User: Here is the target, a GCN5-related N-acetyltransferase from Sphingomonadales: MPDTLTYPRTVTAGARTITLRLMERDDAPALVAFAEALPPHDLLFLLRDIRNPKVVAAWIEQVERGQIRSLVALEDGRIVGCTALARDELSWSPHVADIRMLISPAMRGTGFGRVLAQECVAMGMADGESKLTARLTPDQGAALKVFEDLGFLPEALLRNHVRDAQGELHDIAIMALDLERQGGMKALYGMG

And here is the starting design, a 64-residue minibinder: MDELERIIEGYVRLLRLLARRSDDPEFREEIREAIEKAMSIPDLEERIQMLRELLQIFIERFRQ

Modelled complex:
């Protein structure tokens, strides 16, 4: 795609006006605070605990090195969500990007999860990725629906892959979207 | 809603998604019947175990 997404940009979620912009180094304290305000269960299924400032600092270093593309979503100057689109150009899978997103509980039921996920898909397409993945636990019903609606399918089930704060094990569903097949579907049905 | 019930709903959603995306009517009916049998299990943890096994099986079959 010759056109790239332009940030900052304004999106709407129901009656709310949200600014999406690229994550910056100065966001680190606000990201830690955002993570601390989330229900702990919402954080346990990420690869690393972003309540730890060292984890956020490492995340920002990956953003600066181009390994992760991240957005912050702002309502009235406050973080209400964030994203990461992660890939490893030095791996055997540079054509695959992994979507990670967090949404404030206050934004649930507003359609914002879909807006943010659509943005991640658009970024992956603009980056020329062939495949997108997302990691979800089966109890994330709202997130499962969002990715289902975007055409993701379960590709694998990783048994007992994450342990929560209570020591309970959970499975991870790897949801995948084939962007080359998605492009073919658009051509077949004239959707562009 | 109970955590176990949310997990059950998630597995069922994923199974139904596979069925909806298949062009094979026998595959779709097998998933429907498998879900019906699993949902008849009264113990929620046993039900989850069955649904988990079914999801792995049908993911593998979907890719064929």

How does it sit?

Expert: Nothing here has been assayed: the structures and every effect on binding are model predictions. The binder lays helices 1 and 3 across a largely nonpolar target patch formed by P138, L144, L153, P154, L157 and M175. Binder residues Y11, L14, L17, L18, L55, I59 and F62 cover it. At the rim, the binder's R13 and R20 pair with target E148, R52 with target D171, and E53 with target R159.

User: The first step is R6Y/L17P. In helix 1, R6 rests against target D139, and L17 against target E148, L153 and P154. Is this variant predicted to bind more weakly or more strongly?

Expert: Far more weakly, most likely. No reliable pose is predicted, so there are no new contacts to read. Proline lacks the backbone NH that a helix needs and plausibly distorts helix 1, though R6Y may contribute. The starting design remains the current lead.

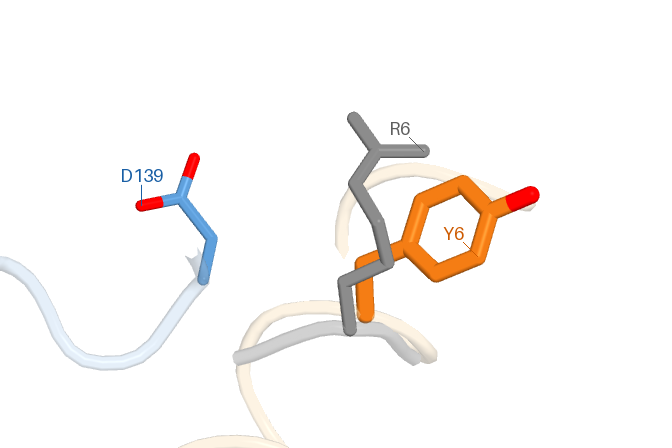
R6Y beside target D139, with the variant laid onto the earlier pose; the old side chain is gray, the new one orange and target residues blue. The close-ups each come from a single predicted structure, whose polar contacts are dashed; the description keeps to bonds found in a majority of the models.

User: L17Y/R21I changes that leucine along with R21, which lies against target L153. Tell me plainly whether it helps or harms.

Expert: It harms predicted binding. Y17 keeps the leucine's partners and hydrogen-bonds to the backbone of target E148 and F152, but I21 only grazes L153. Elsewhere, two contacts form at the rim, while binder L14 loses target P154 and binder F62 loses target L153. The added polar contacts may not repay the looser packing.

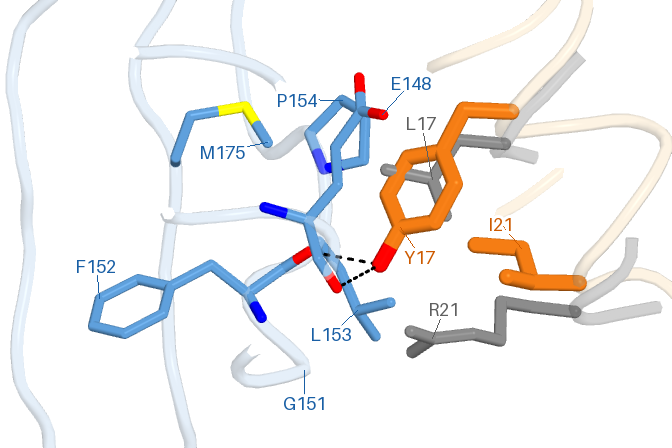
L17Y/R21I with target E148, F152, L153 and P154.

User: In helix 1, G10 just brushes target P138 and L144; in helix 3, I59 covers target P154, E155 and A156. Is G10W/I59V enhancing, neutral or detrimental?

Expert: Strongly detrimental, by prediction. W10 reaches target L136, T137, P138 and A173 and hydrogen-bonds to the T137 backbone, while V59 loses A156. Binder Y11 also loses target P138, so the bulky ring may displace its neighbors, although the shorter valine could share the blame.

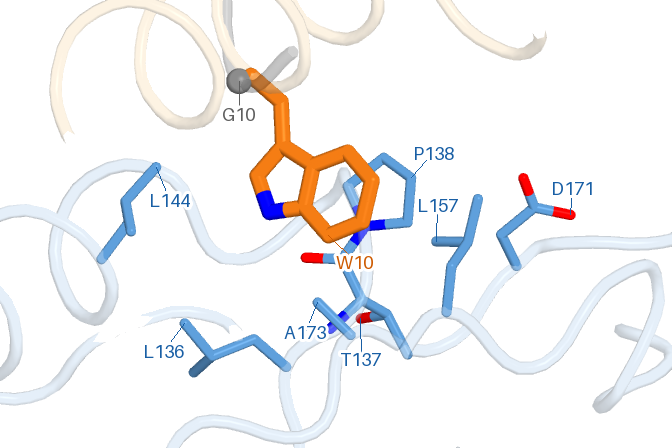
G10W with target L136, T137, P138 and A173.

User: Y11 touches target P138 and L157 and hydrogen-bonds to D171, and R20 has its salt bridge to E148. Does Y11H/R20K make the binder less effective?

Expert: Yes, it is predicted to be less effective. H11 retains only P138, while K20 still pairs with E148. Histidine may suit this nonpolar spot poorly, or lysine may be a poorer partner than arginine; this step cannot separate the two.

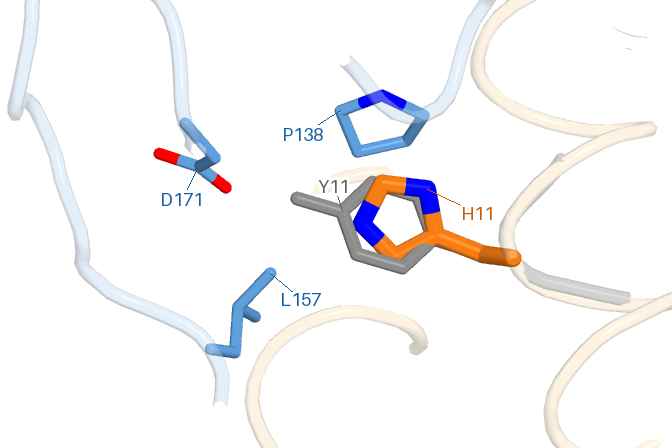
Y11H with target P138, L157 and D171.

User: L17E/L55F replaces the leucine over target E148, L153 and P154, and a helix 3 leucine touching target L157. Is predicted binding weaker or stronger?

Expert: Much weaker, most likely, and the modelled pose changes. E17 finds no lasting partner, while F55 meets target P138, L157 and A173. A carboxylate beside E148 could be repelled, and the larger ring might also force the shift.

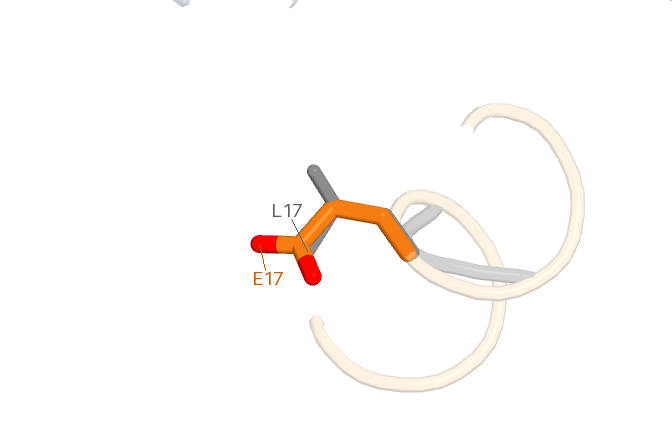
L17E, with the old binder laid onto the new pose and no target residue near enough to draw.

User: L17N/R21Q changes the same L17 and its neighbor R21, both touching target L153. Does it help or harm?

Expert: It is predicted to harm binding greatly, again with a different pose. N17 holds nothing consistently, and Q21 now hydrogen-bonds to target R159. Asparagine is short, polar and a poor helix former, so it probably cannot cover L153 and P154 as leucine does.

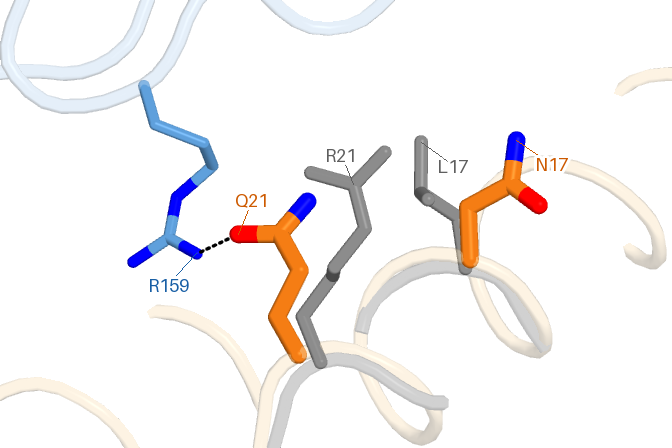
L17N/R21Q with target R159, the old binder laid onto the new pose.

User: R20 pairs with target E148, and E53 with target R159. How would you classify R20N/E53Y?

Expert: Detrimental, in the prediction. Neither new side chain keeps a stable hold on the target, so both salt bridges disappear. That loss is the likely cost, though the two need not matter equally.

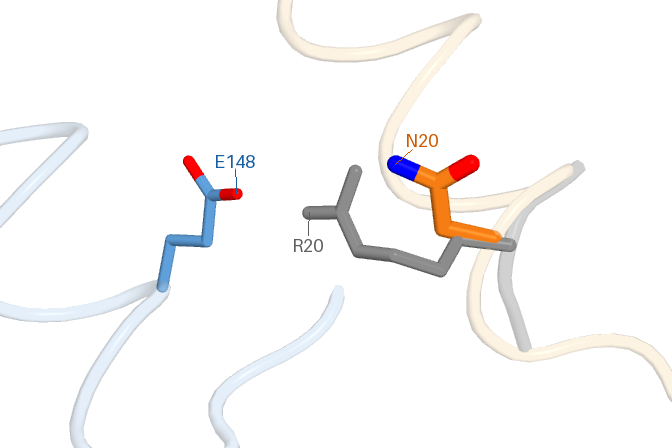
R20N with target E148.

User: L14 sits among target L144, P154 and M175, while Q56 touches target L157 and hydrogen-bonds to R159. Is L14Y/Q56L less effective?

Expert: Yes, far less, according to the model. Y14 adds target A173, and L56 keeps both neighbors but loses the hydrogen bond. Binder R13 also loses its salt bridge to E148, and binder I7 leaves target D139. A rigid ring may crowd this hollow, while leucine offers R159 no polar partner.

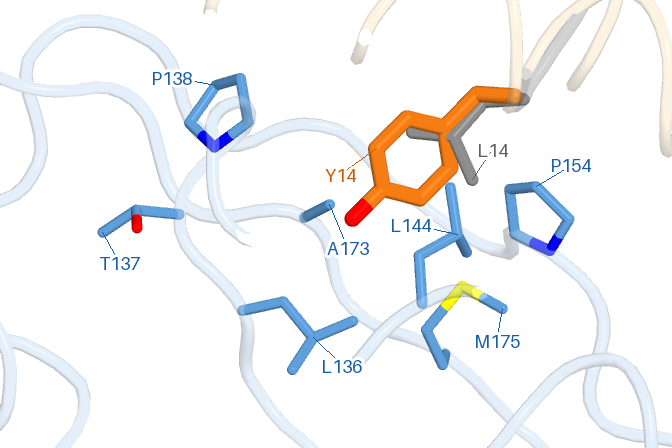
L14Y with target L144, P154, A173 and M175.

User: Y11L/R52D replaces the tyrosine spanning target P138, L157 and D171, and an arginine that pairs with D171, hydrogen-bonds to target N160 and lies against the like-charged R159. Should we expect weaker or stronger binding in the model?

Expert: Weaker, most likely. L11 touches only P138. D52 pairs with R159 but now faces the like charge of D171, and binder E53 loses R159 while binder L55 loses L157. Reversing the charge seems to exchange one repulsion for another at the expense of nearby contacts.

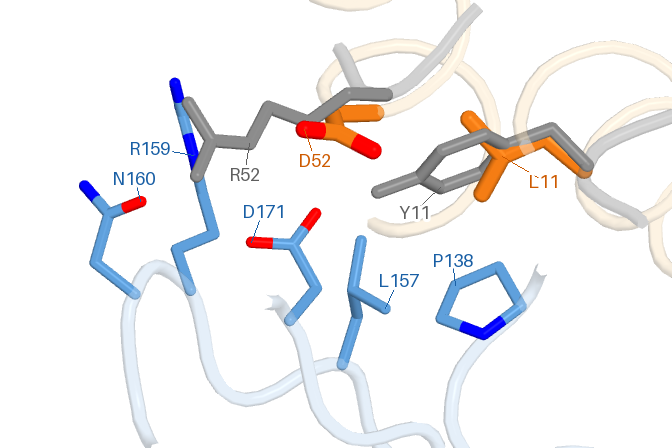
R52D/Y11L with target P138, L157, R159, N160 and D171.

User: R13 leans on target L144 and pairs with E148, and I59 covers target P154 through A156. Does R13E/I59V help or harm?

Expert: It harms predicted binding severely. The binder adopts another pose, with E13 disengaged and V59 moved over to target P138, L157 and D171. Repulsion from E148 is a plausible cause, but both variants carrying I59V have fared very poorly, so the valine remains suspect.

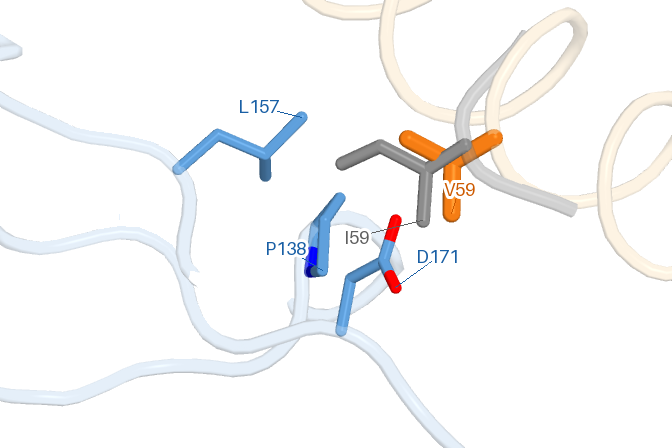
I59V with target P138, L157 and D171, the old binder laid onto the new pose.

User: L17F/R52Q takes the leucine on target E148, L153 and P154, and the arginine at target R159, N160 and D171. Enhancing, neutral or detrimental?

Expert: Strongly detrimental, as modelled. F17 loses P154. Q52 touches L157 and hydrogen-bonds to R159 and D171, but the salt bridge is gone. An aromatic ring may fit position 17 poorly, although these modest contact changes do not fully explain so large a drop.

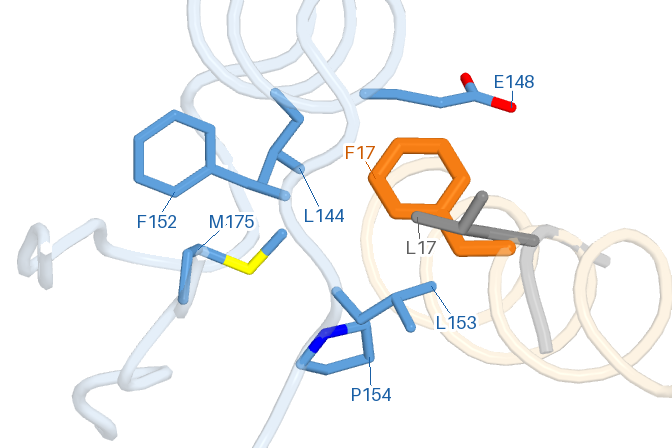
L17F with target E148, L153 and P154.

User: E3, near the start of helix 1, lies close to the acidic target residues D139 and D164, and L14 touches target L144, P154 and M175. Does E3Y/L14M make the binder less effective?

Expert: No, it is predicted to be more effective, and it becomes the current lead. Y3 lies against target H41, D139 and H170 and hydrogen-bonds to H170. M14 touches target P138, L144, P154 and A173. Removing a repulsive charge probably helps, and flexible methionine may mold to the hollow, but neither replacement is tested alone.

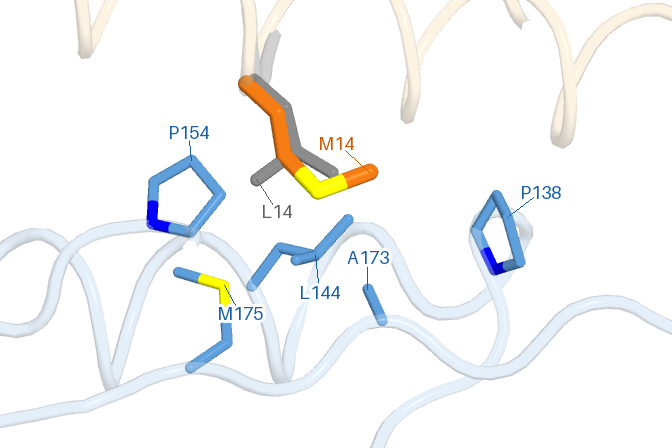
L14M with target P138, L144, P154, A173 and M175.

User: In this lead, R13 touches target L144 and K145, and both R13 and R20 pair with E148. Is R13I/R20H predicted to bind more weakly or more strongly?

Expert: More weakly, most likely. I13 touches target G141 and K145, and H20 has no persistent contact. E148 loses both positive partners, and mostly uncharged histidine is unlikely to stand in for them.

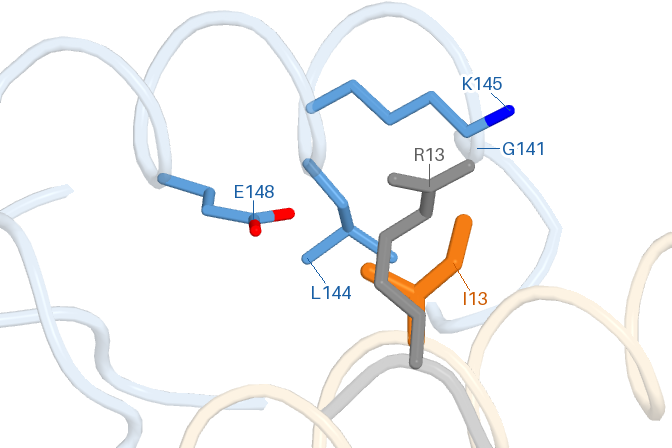
R13I with target G141, L144, K145 and E148.

User: L17 still covers target E148, L153 and P154, while R21 touches L153 and hydrogen-bonds to the backbone of target G151. Does L17R/R21E help or harm?

Expert: Neither, really; predicted binding is about the same, so the lead is unchanged. R17 keeps the leucine's contacts and hydrogen-bonds to the G151 and F152 backbone, while E21 only touches L153. Arginine's long, flexible stem apparently substitutes for leucine, with its tip taking over the bond R21 made.

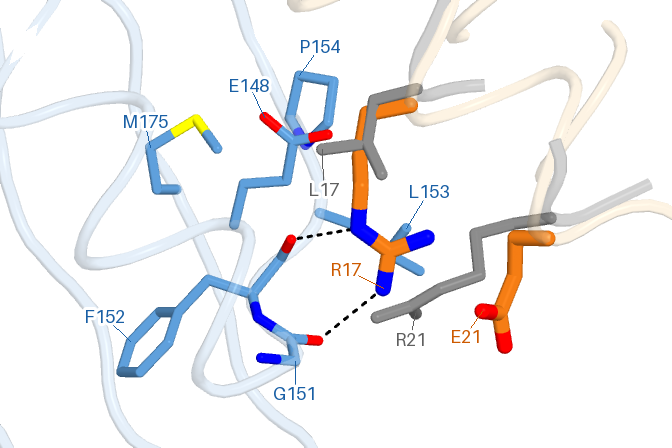
L17R/R21E with target E148, G151, F152, L153 and P154.

User: R13A/R52Q replaces the arginines paired with target E148 and D171. How would you classify it?

Expert: Detrimental, by prediction. A13 scarcely reaches target L144, Q52 again hydrogen-bonds to R159 and D171, and binder M14 loses target P138. Neutral side chains probably fail to make up for the two salt bridges.

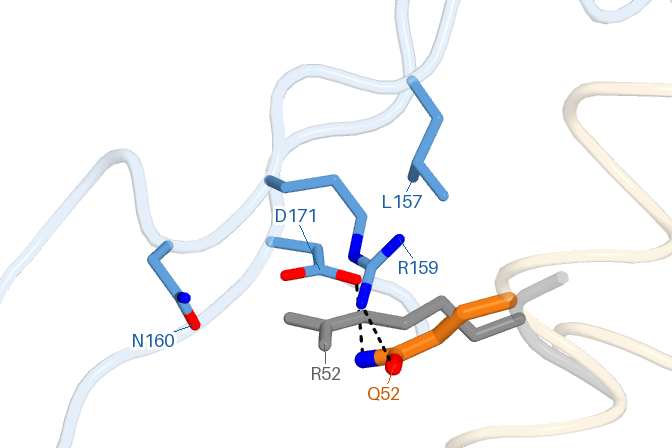
R52Q with target L157, R159, N160 and D171.

User: Y11 still meets target P138, L157 and D171, and E53 pairs with target R159. Is Y11L/E53W less effective?

Expert: No, it is expected to be about equally effective, and the lead stays. L11 keeps only P138, W53 makes no lasting contact, and binder R52 gains target L157. The tyrosine's hydrogen bond and the E53 salt bridge both appear dispensable, which points toward R20N and R52D as the costlier replacements in their earlier pairs.

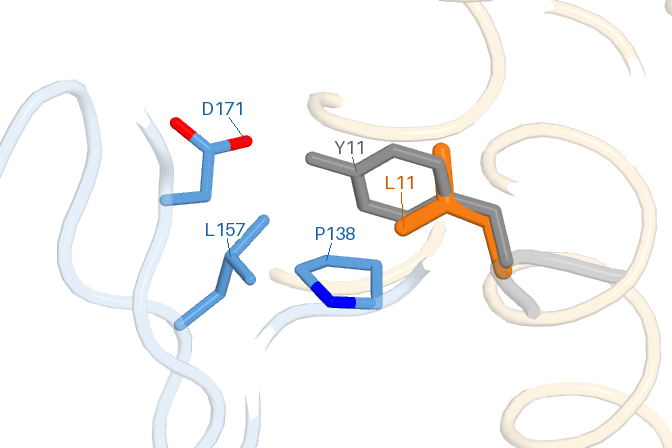
Y11L with target P138, L157 and D171.

User: Y11L/Q56E replaces that same tyrosine and the glutamine that touches target L157 and hydrogen-bonds to R159. Is modelled binding weaker or stronger?

Expert: Stronger, most likely, making it the current lead. L11 again touches P138, and binder R52 gains L157, while M14 loses P138. E56 forms a salt bridge with R159, taking over from E53. Since Y11L brought no gain alongside E53W, the new charge pair is the likelier source, though Q56E is never tested alone.

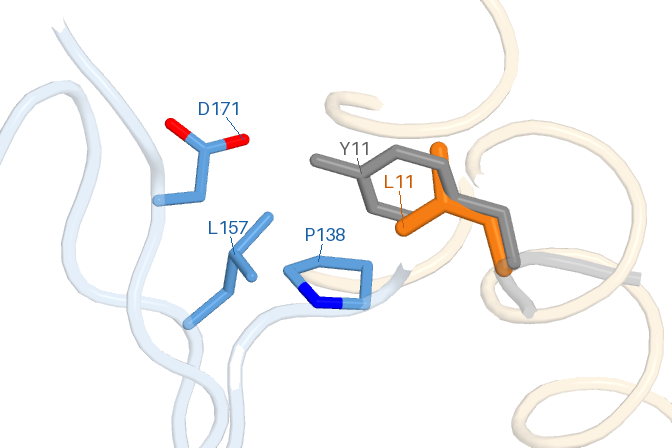
Y11L with target P138, L157 and D171.

User: Which design is best overall?

Expert: The current lead, carrying E3Y/Y11L/L14M/Q56E, has a well-defined modelled interface and is predicted to bind better than the start: MDYLERIIEGLVRMLRLLARRSDDPEFREEIREAIEKAMSIPDLEERIQMLRELLEIFIERFRQ

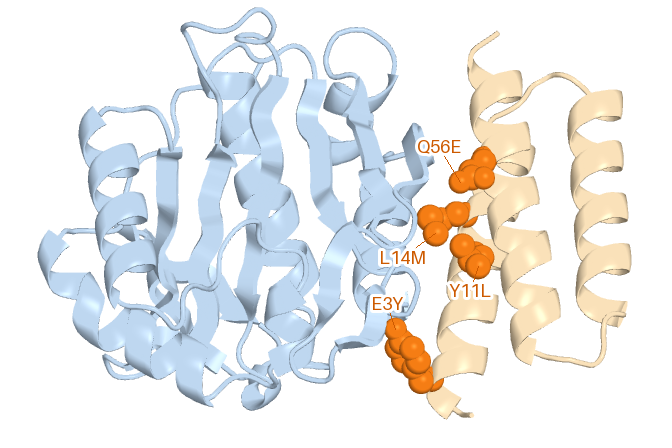
The final complex, with the target pale blue, the binder pale orange and side chains that differ from the start as orange spheres.

User: What does this target want from a binder?

Expert: Every step pairs two replacements, so single-position lessons are inferences. The predictions favor a nonaromatic, hydrophobic center: methionine or leucine at binder position 14 against target L144 and P154, leucine at 17 over L153 and P154, and L55 and I59 retained along the stretch from P154 to L157. Leucine suffices at 11, and arginine is tolerated at 17 alongside E21.

At the rim, they favor arginines at 13 and 20 for target E148, arginine at 52 for D171, glutamate at 56 for R159, and tyrosine rather than an acid at 3, near D139 and H170. Position 53 seems permissive.

They disfavor proline or short polar residues at 17, acids at 13 or 17 facing E148, a shorter side chain at 59, and aromatic rings at 10, 14, 17 or 55, even where a ring adds contacts.